# Fitting a minibinder to the helices and loops of an SLH domain-containing protein

The site on this bacterial SLH domain-containing protein poses a problem of mixed chemistry. Aliphatic and aromatic side chains lie beside charged ones, and loops expose backbone groups that can hydrogen bond with water or with a partner. A binder must cover such a surface without leaving polar atoms buried and unpaired.

Target sequence: MRLPAVLLLLFTVGCGRKEIKPPPPPPDERLLEILSSPSIKRGDLVYLFEKFLGKNLLHPFPDGKLHPEEPVNRVCFAIELLRIVVEHGLPAVPEDTIEIKDITPEFYAYLPVKLVVGSGLMELKNGLFLPFEPLSGADAVNSIKKLKELWEK

The starting minibinder, 93 residues long: MKLTIKVKDFNPQTGRLEVEAKGDNEEPKKIIFENGNYPKDFRKVIKEVTAEYDDNNLKLKIIGKEIDFSFLLFILIQGAILGLDVEIEVELE

In silico complex, binder last:
Amino acid sequence: MRLPAVLLLLFTVGCGRKEIKPPPPPPDERLLEILSSPSIKRGDLVYLFEKFLGKNLLHPFPDGKLHPEEPVNRVCFAIELLRIVVEHGLPAVPEDTIEIKDITPEFYAYLPVKLVVGSGLMELKNGLFLPFEPLSGADAVNSIKKLKELWEK
Amino acid sequence: MKLTIKVKDFNPQTGRLEVEAKGDNEEPKKIIFENGNYPKDFRKVIKEVTAEYDDNNLKLKIIGKEIDFSFLLFILIQGAILGLDVEIEVELE
């Protein structure tokens, strides 16, 4: 017998007491910083993908590098979300009746924007998409959580 | 007549597209589109499209009498958005 019976008995006796709650995990300071940011960078997206989805899904630029210090605007994020949805066959079902006041069919990223807004992955701001505005950390986290929900279906 | 068009660079934050276009017996030329606005109606000009997809490379061969450049631009931009290496070979009958 590799484990003494006394040690097993101590485990059994421990079950007769109130269980001690484990200490709460320390706050995620990086996540809190991202959530408060009005303008995140590509490195912040790498962190968020790892945190919520267990691996980085951000595509490198054509030079093969991620460029973690480069800012992200809303249209670039919509393009990334479309690429992820297509590459992984995710069930992003767009609602085709949603009006987007600042996006016309001639816009180069019309299809990515229609997908992410119509499926609820990204939100309009007073009926506007605002494609060239910076991506806020709060918006990025909200979108990545919704992406995680699609993955779990 | 044969025209080959290949995407060289795409900026998803601005929509800027750089392509290299080469006609028969001509030097390649770079063409820059600052954004990808394009017309909607190009259905009548195409008779045949064949596609080869291998290792993130998409090669299209398009045959027709009148091929609208805005259609080629649309395909190049969609491929760039998806992160594909896109090359189009156009042959006019």

Every structure here is predicted, and every effect comes from scoring the modelled interface, so nothing is measured.

At the start, the binder's F10, P12, Q13 and G15 together meet target P71, N73, C76, I79 and Y108. In another binder loop, N37 and K40 lie against target E106, with K40 also reaching P105. From the binder's helix, I81 rests on target I79 and P112. Each step edits the current lead, meaning the best binder so far.

## The helix and the loop facing target E106

Step 1 makes D9->E + I81->V + L82->E, and predicted affinity falls steeply. In the current lead, D9 on the first strand grazes target P62, I81 sits against target I79 and P112, and its helix neighbour L82 skims target L82, R83 and V86. The edited binder cannot be placed reliably, so there are no new contacts to read. Shortening one hydrophobic side chain and charging the next may weaken the helix's fit, but no single edit can be blamed.

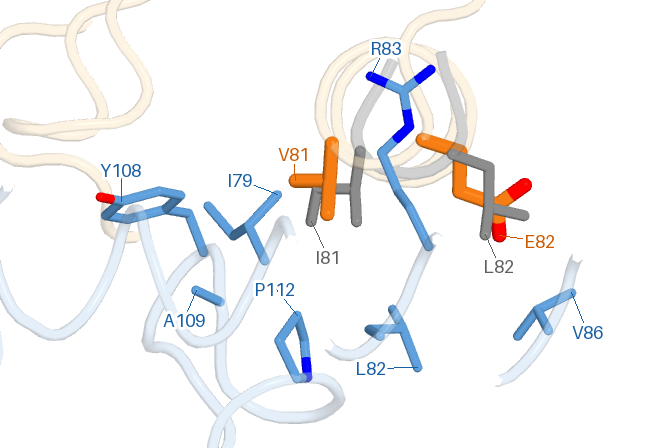
I81->V and L82->E near target I79, L82, R83, V86 and P112, with old side chains in gray, new ones in orange and target residues in blue. In every panel, a dashed line is a polar contact in that particular model; the text counts only contacts that most of the models share.

Step 2, N37->A, leaves predicted affinity essentially unchanged. The loop asparagine lies against target E106, which the smaller alanine only brushes. Trimming a side chain to alanine tests what it contributes, and this one appears to contribute little. The starting design remains the current lead.

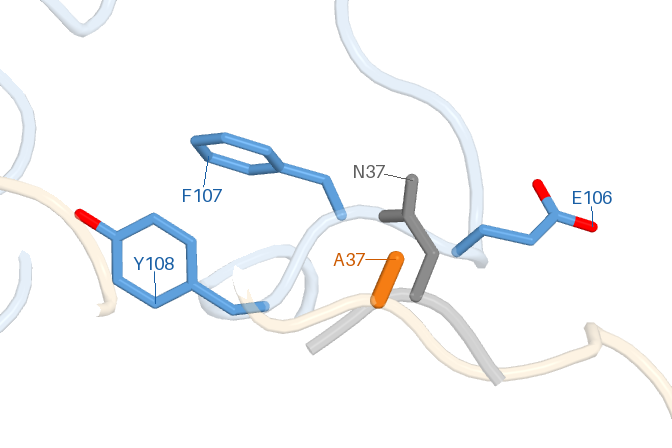
N37->A beside target E106, F107 and Y108.

Step 3 combines A21->I + F74->Y + D85->N, and the result is superior by the score. Binder positions 21 and 85, both on strands, have no lasting contact with the target before or after. On the helix, F74 has none either, whereas Y74 just reaches target L111. Binder I81 also gains a contact with target Y108. The helix may be seated a little differently, though the benefit cannot be assigned to one edit. All three are carried forward.

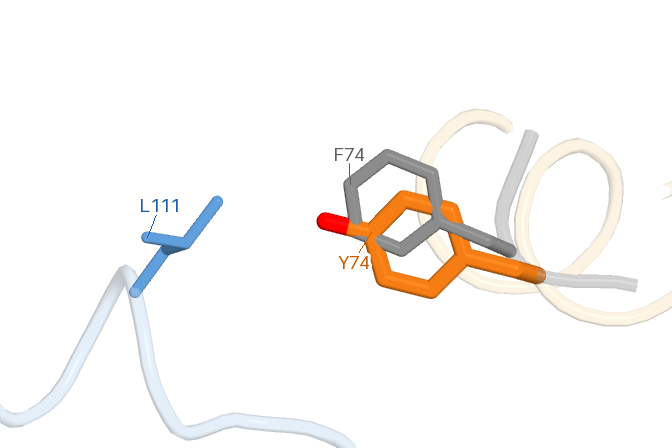
F74->Y with target L111.

Step 4 tries N37->Y, and predicted affinity rises. The tyrosine keeps the contact with target E106 and adds one with F107. Read alongside the alanine result, this suggests that asparagine leaves nearby surface unused, and that a large aromatic ring can reach it. A position that tolerates trimming can therefore still have something to offer. Y37 joins the current lead.

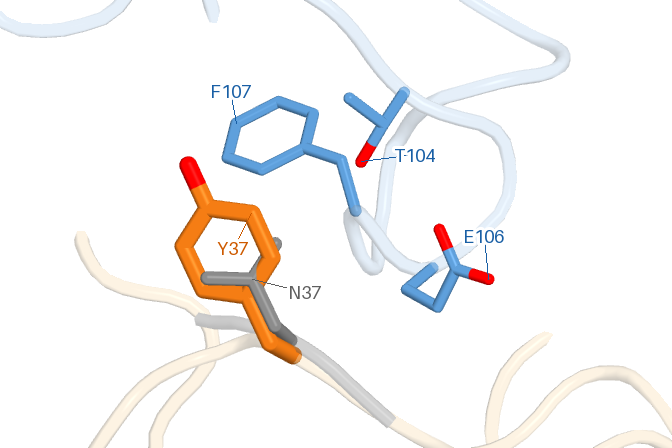
N37->Y near target T104, E106 and F107.

## The rim of the interface and the scaffold behind it

Step 5 is G83->N, which comes out level by the score. In the loop after the binder's helix, glycine only grazes target R83, while asparagine settles against it. The backbones of binder A80 and I81 also gain hydrogen bonds to that arginine. Such bonds may do little more than replace bonds to water, which could explain why added contacts bring no gain. The edit is not kept.

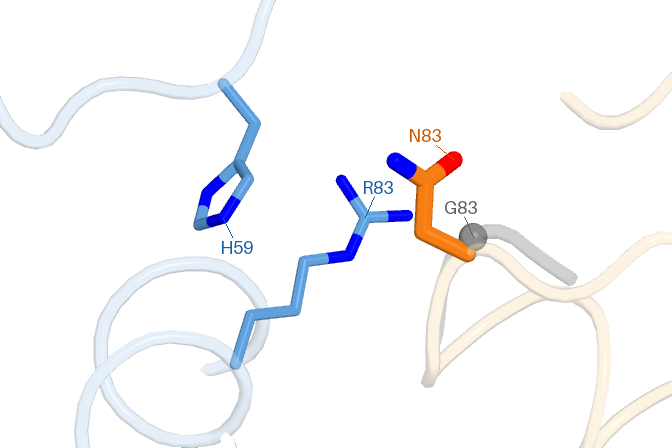
G83->N with target H59 and R83.

Step 6, V45->D + S70->D + I75->L, is expected neither to help nor to hurt. Binder position 45 lies on a strand and positions 70 and 75 on the helix, and none engages the target consistently in either form. Two added acidic groups and a conservative swap seem to be tolerated away from the contact surface. The current lead stays as it is.

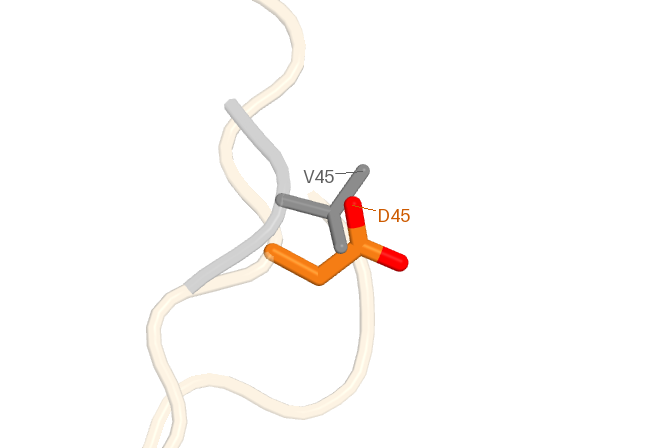
V45->D, with no target residue close enough to be drawn.

Step 7 brings I31->E + I75->L + L76->A, and the design is inferior by the score. Neither strand position 31 nor the two helix positions hold a contact with the target, before or after. Binder P12 even gains one with target I79, so the contacts do not explain the decline. Losing hydrophobic bulk at binder positions 31 and 76 might disturb the fold that supports the interface. The edits are dropped.

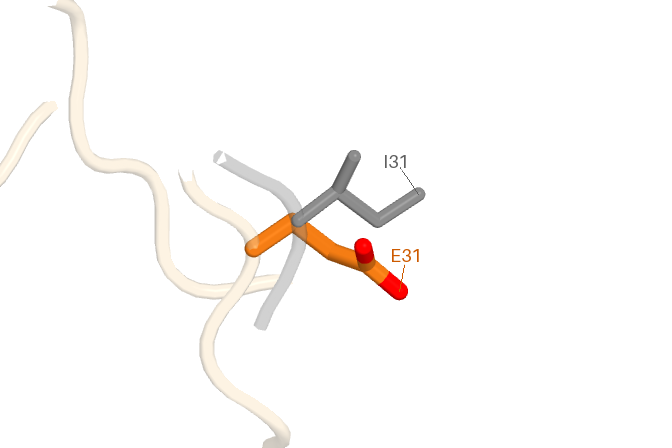
I31->E, with no target residue within drawing range.

## The loops facing target N73, C76 and P105

With step 8, P12->L + K40->W + Q78->F, predicted affinity falls sharply. Binder P12 rests on target C76; leucine meets F61 and I79 instead, while keeping the backbone hydrogen bond to target Y108. W40 trades the lysine's packing against target P105 and E106 for a hydrogen bond to the P105 backbone. On the helix, Q78 only skims target Y108 and L111, whereas F78 presses on L111, and neighbouring binder I77 loses its contact with Y108. Together, the bulkier side chains may make new contacts at the cost of better-fitting ones. None is retained.

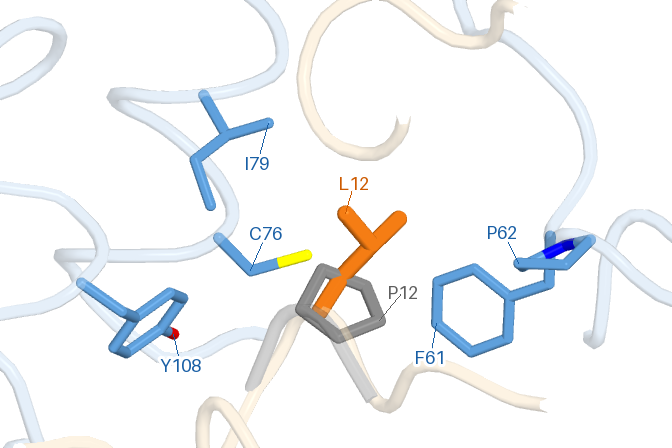
P12->L among target F61, C76, I79 and Y108.

Step 9 makes Q13->M + K40->N + L82->N, a set expected to hurt considerably. The binder's loop residue Q13 hydrogen bonds to target E70 and to the backbones of P71 and N73. Methionine lies against P71, V72, N73 and C76 and keeps the bond from its own backbone to N73, but it has no side-chain amide to supply the others. N40 still meets target P105 and bonds to its backbone, yet leaves E106. N82 gives up the leucine's contact with target V86 and merely brushes target L82 and R83, while binder I81 loses P112. The missing glutamine bonds are one plausible cost among several, and the current lead stands.

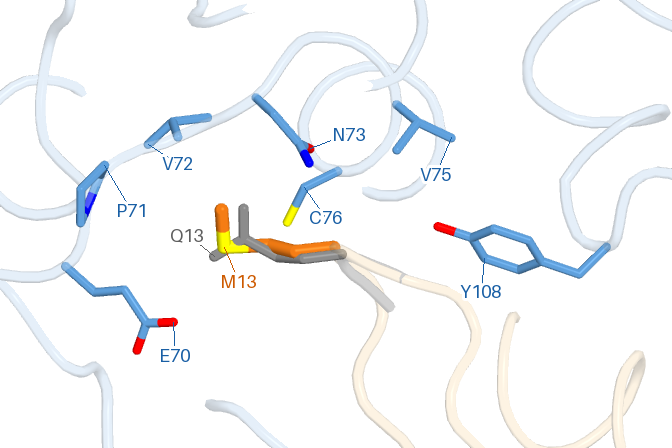
Q13->M near target E70, P71, V72, N73 and C76.

Step 10 tests K40->L alone, and predicted affinity holds steady. Leucine covers target P105 and E106 just as lysine does. A lysine beside a glutamate invites the assumption that charge matters, but here its hydrocarbon stem may be the useful part. The current lead keeps K40.

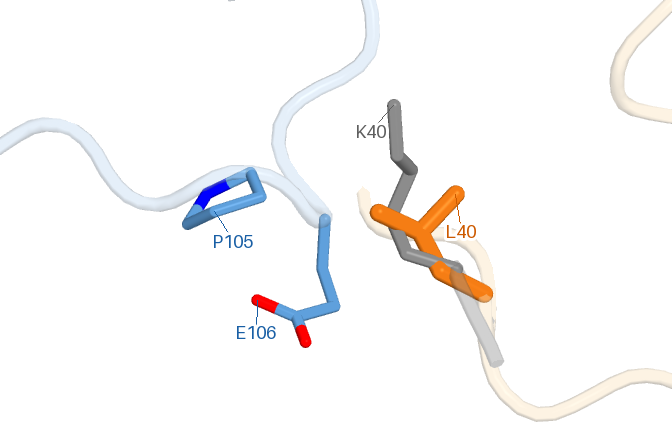
K40->L against target P105 and E106.

Step 11, P12->Y + K40->E + I81->V, is far inferior by the score. The edits alter three contact points at once: P12 at target C76 and Y108, K40 at P105 and E106, and I81 at I79, Y108 and P112. No dependable arrangement of the new complex emerges. Tyrosine could crowd its site, glutamate could repel target E106, and valine could fall short of its partners, but these possibilities cannot be separated. The set is discarded.

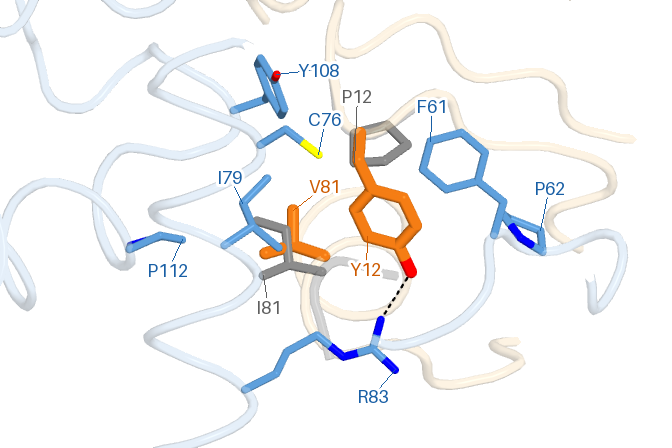
P12->Y and I81->V with target F61, C76, I79, Y108 and P112.

## Around target Y108

Step 12 introduces Y38->M, and predicted affinity falls. In this binder loop, both residues form a backbone-to-backbone hydrogen bond with target E106, but only tyrosine lies against target Y108. Since the backbone bond survives, the likely cost is the contact between two aromatic side chains, which flexible methionine does not replace. Y38 stays.

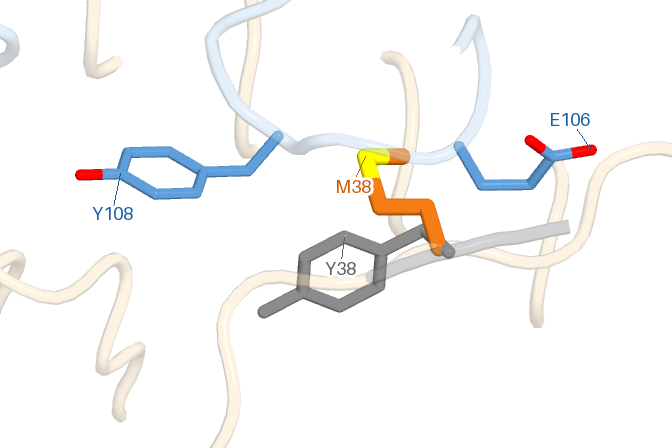
Y38->M beside target E106 and Y108.

Step 13, I81->T, is expected to hurt. The helix isoleucine fits against target I79, Y108 and P112, whereas threonine makes only glancing contact with I79, R83 and Y108. Binder L82 gains a contact with the target's own L82, evidently without making up the difference. Threonine branches like isoleucine but is smaller and more polar, so this patch appears to favor hydrophobic bulk. The current lead retains I81.

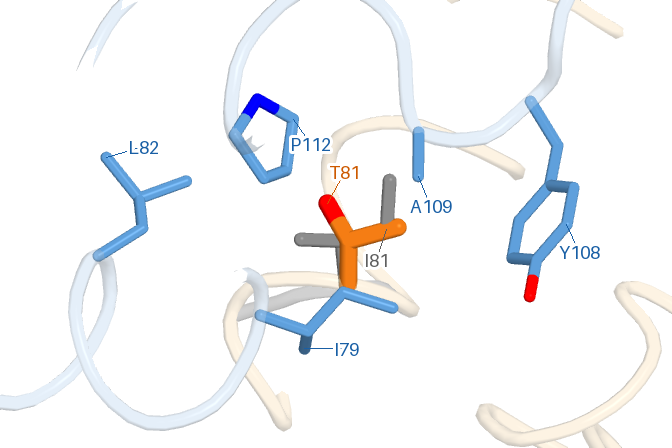
I81->T near target I79, L82, Y108 and P112.

## The flanks at target V86 and N73

Step 14 applies G36->A + K40->A + L82->R, and predicted affinity falls a long way. In the current lead, loop residue G36 makes a backbone-to-backbone hydrogen bond with target Y108, K40 covers P105 and E106, and binder L82 leans on target V86. The variant's placement is too uncertain to yield contacts. Glycine can adopt backbone angles that alanine resists, and the new arginine would bring positive charge near target R83. Either might matter, as might the shortened side chain at 40. None of these edits goes forward.

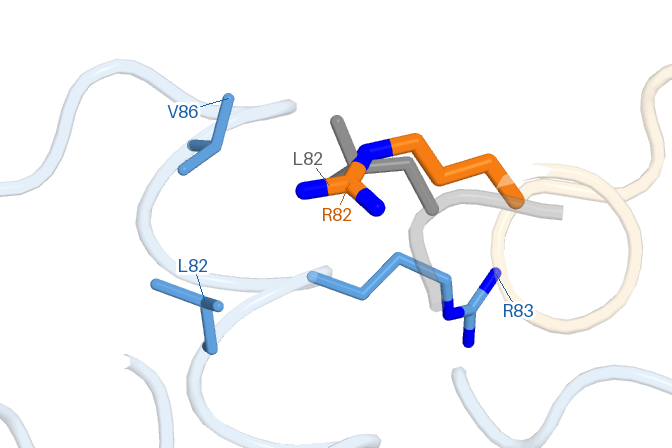
Binder L82->R with target L82, R83 and V86.

Step 15 makes Q13->R + Y74->F + L82->T, giving a design that is markedly inferior by the score. Arginine keeps the packing on target N73 and C76, the bond to the P71 backbone and its own backbone's bond to N73, but loses the bonds to E70 and the N73 backbone. Restoring F74 removes the light touch on target L111. T82 leaves target V86 and only skims target L82 and R83, and binder I81 loses P112. The pattern echoes step 9, but both steps change positions 13 and 82 together, so their shares remain unknown. The current lead is unchanged.

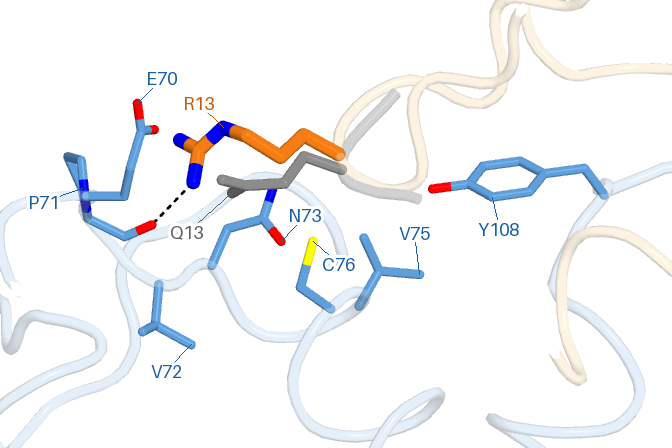
Q13->R among target E70, P71, N73 and C76.

## The interface as a whole

The best design is the current lead from step 4, carrying A21->I + N37->Y + F74->Y + D85->N. It is far superior to the start by the score, and its interface is predicted with confidence.

Its sequence: MKLTIKVKDFNPQTGRLEVEIKGDNEEPKKIIFENGYYPKDFRKVIKEVTAEYDDNNLKLKIIGKEIDFSFLLYILIQGAILGLNVEIEVELE

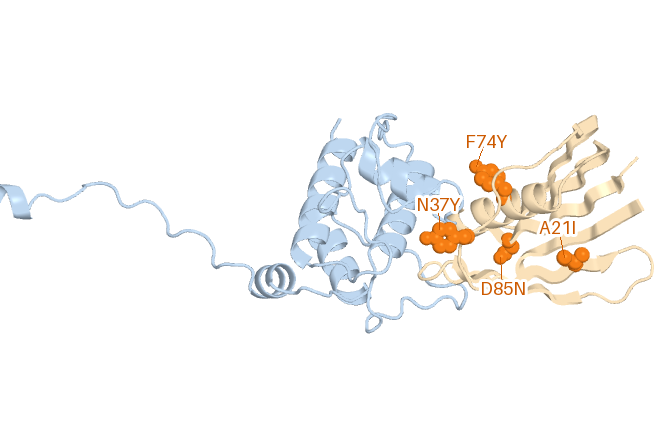
The final complex, with the target in pale blue, the binder in pale orange and side chains that differ from the start as orange spheres.

The predictions favor a binder that surrounds target Y108 with aromatic and aliphatic side chains, here F10, Y38, I77 and I81. Single edits give the clearest support for tyrosine at 38, a full-sized hydrophobic residue at 81, and an aromatic ring at 37 that reaches target F107. Backbone hydrogen bonds from binder P12 and G36 to target Y108, and from Y38 to target E106, complete this region. Position 40 accepts lysine or leucine, both of which cover target P105 and E106.

Combined edits argue more tentatively for keeping the binder's compact P12 and G36, the hydrogen-bonding amide of Q13, and a leucine at 82 against target V86. The predictions disfavor methionine at 38 and threonine at 81 and, less certainly, bulk at 12, polar or charged residues at 82, and the loss of hydrophobic side chains at 31 and 76.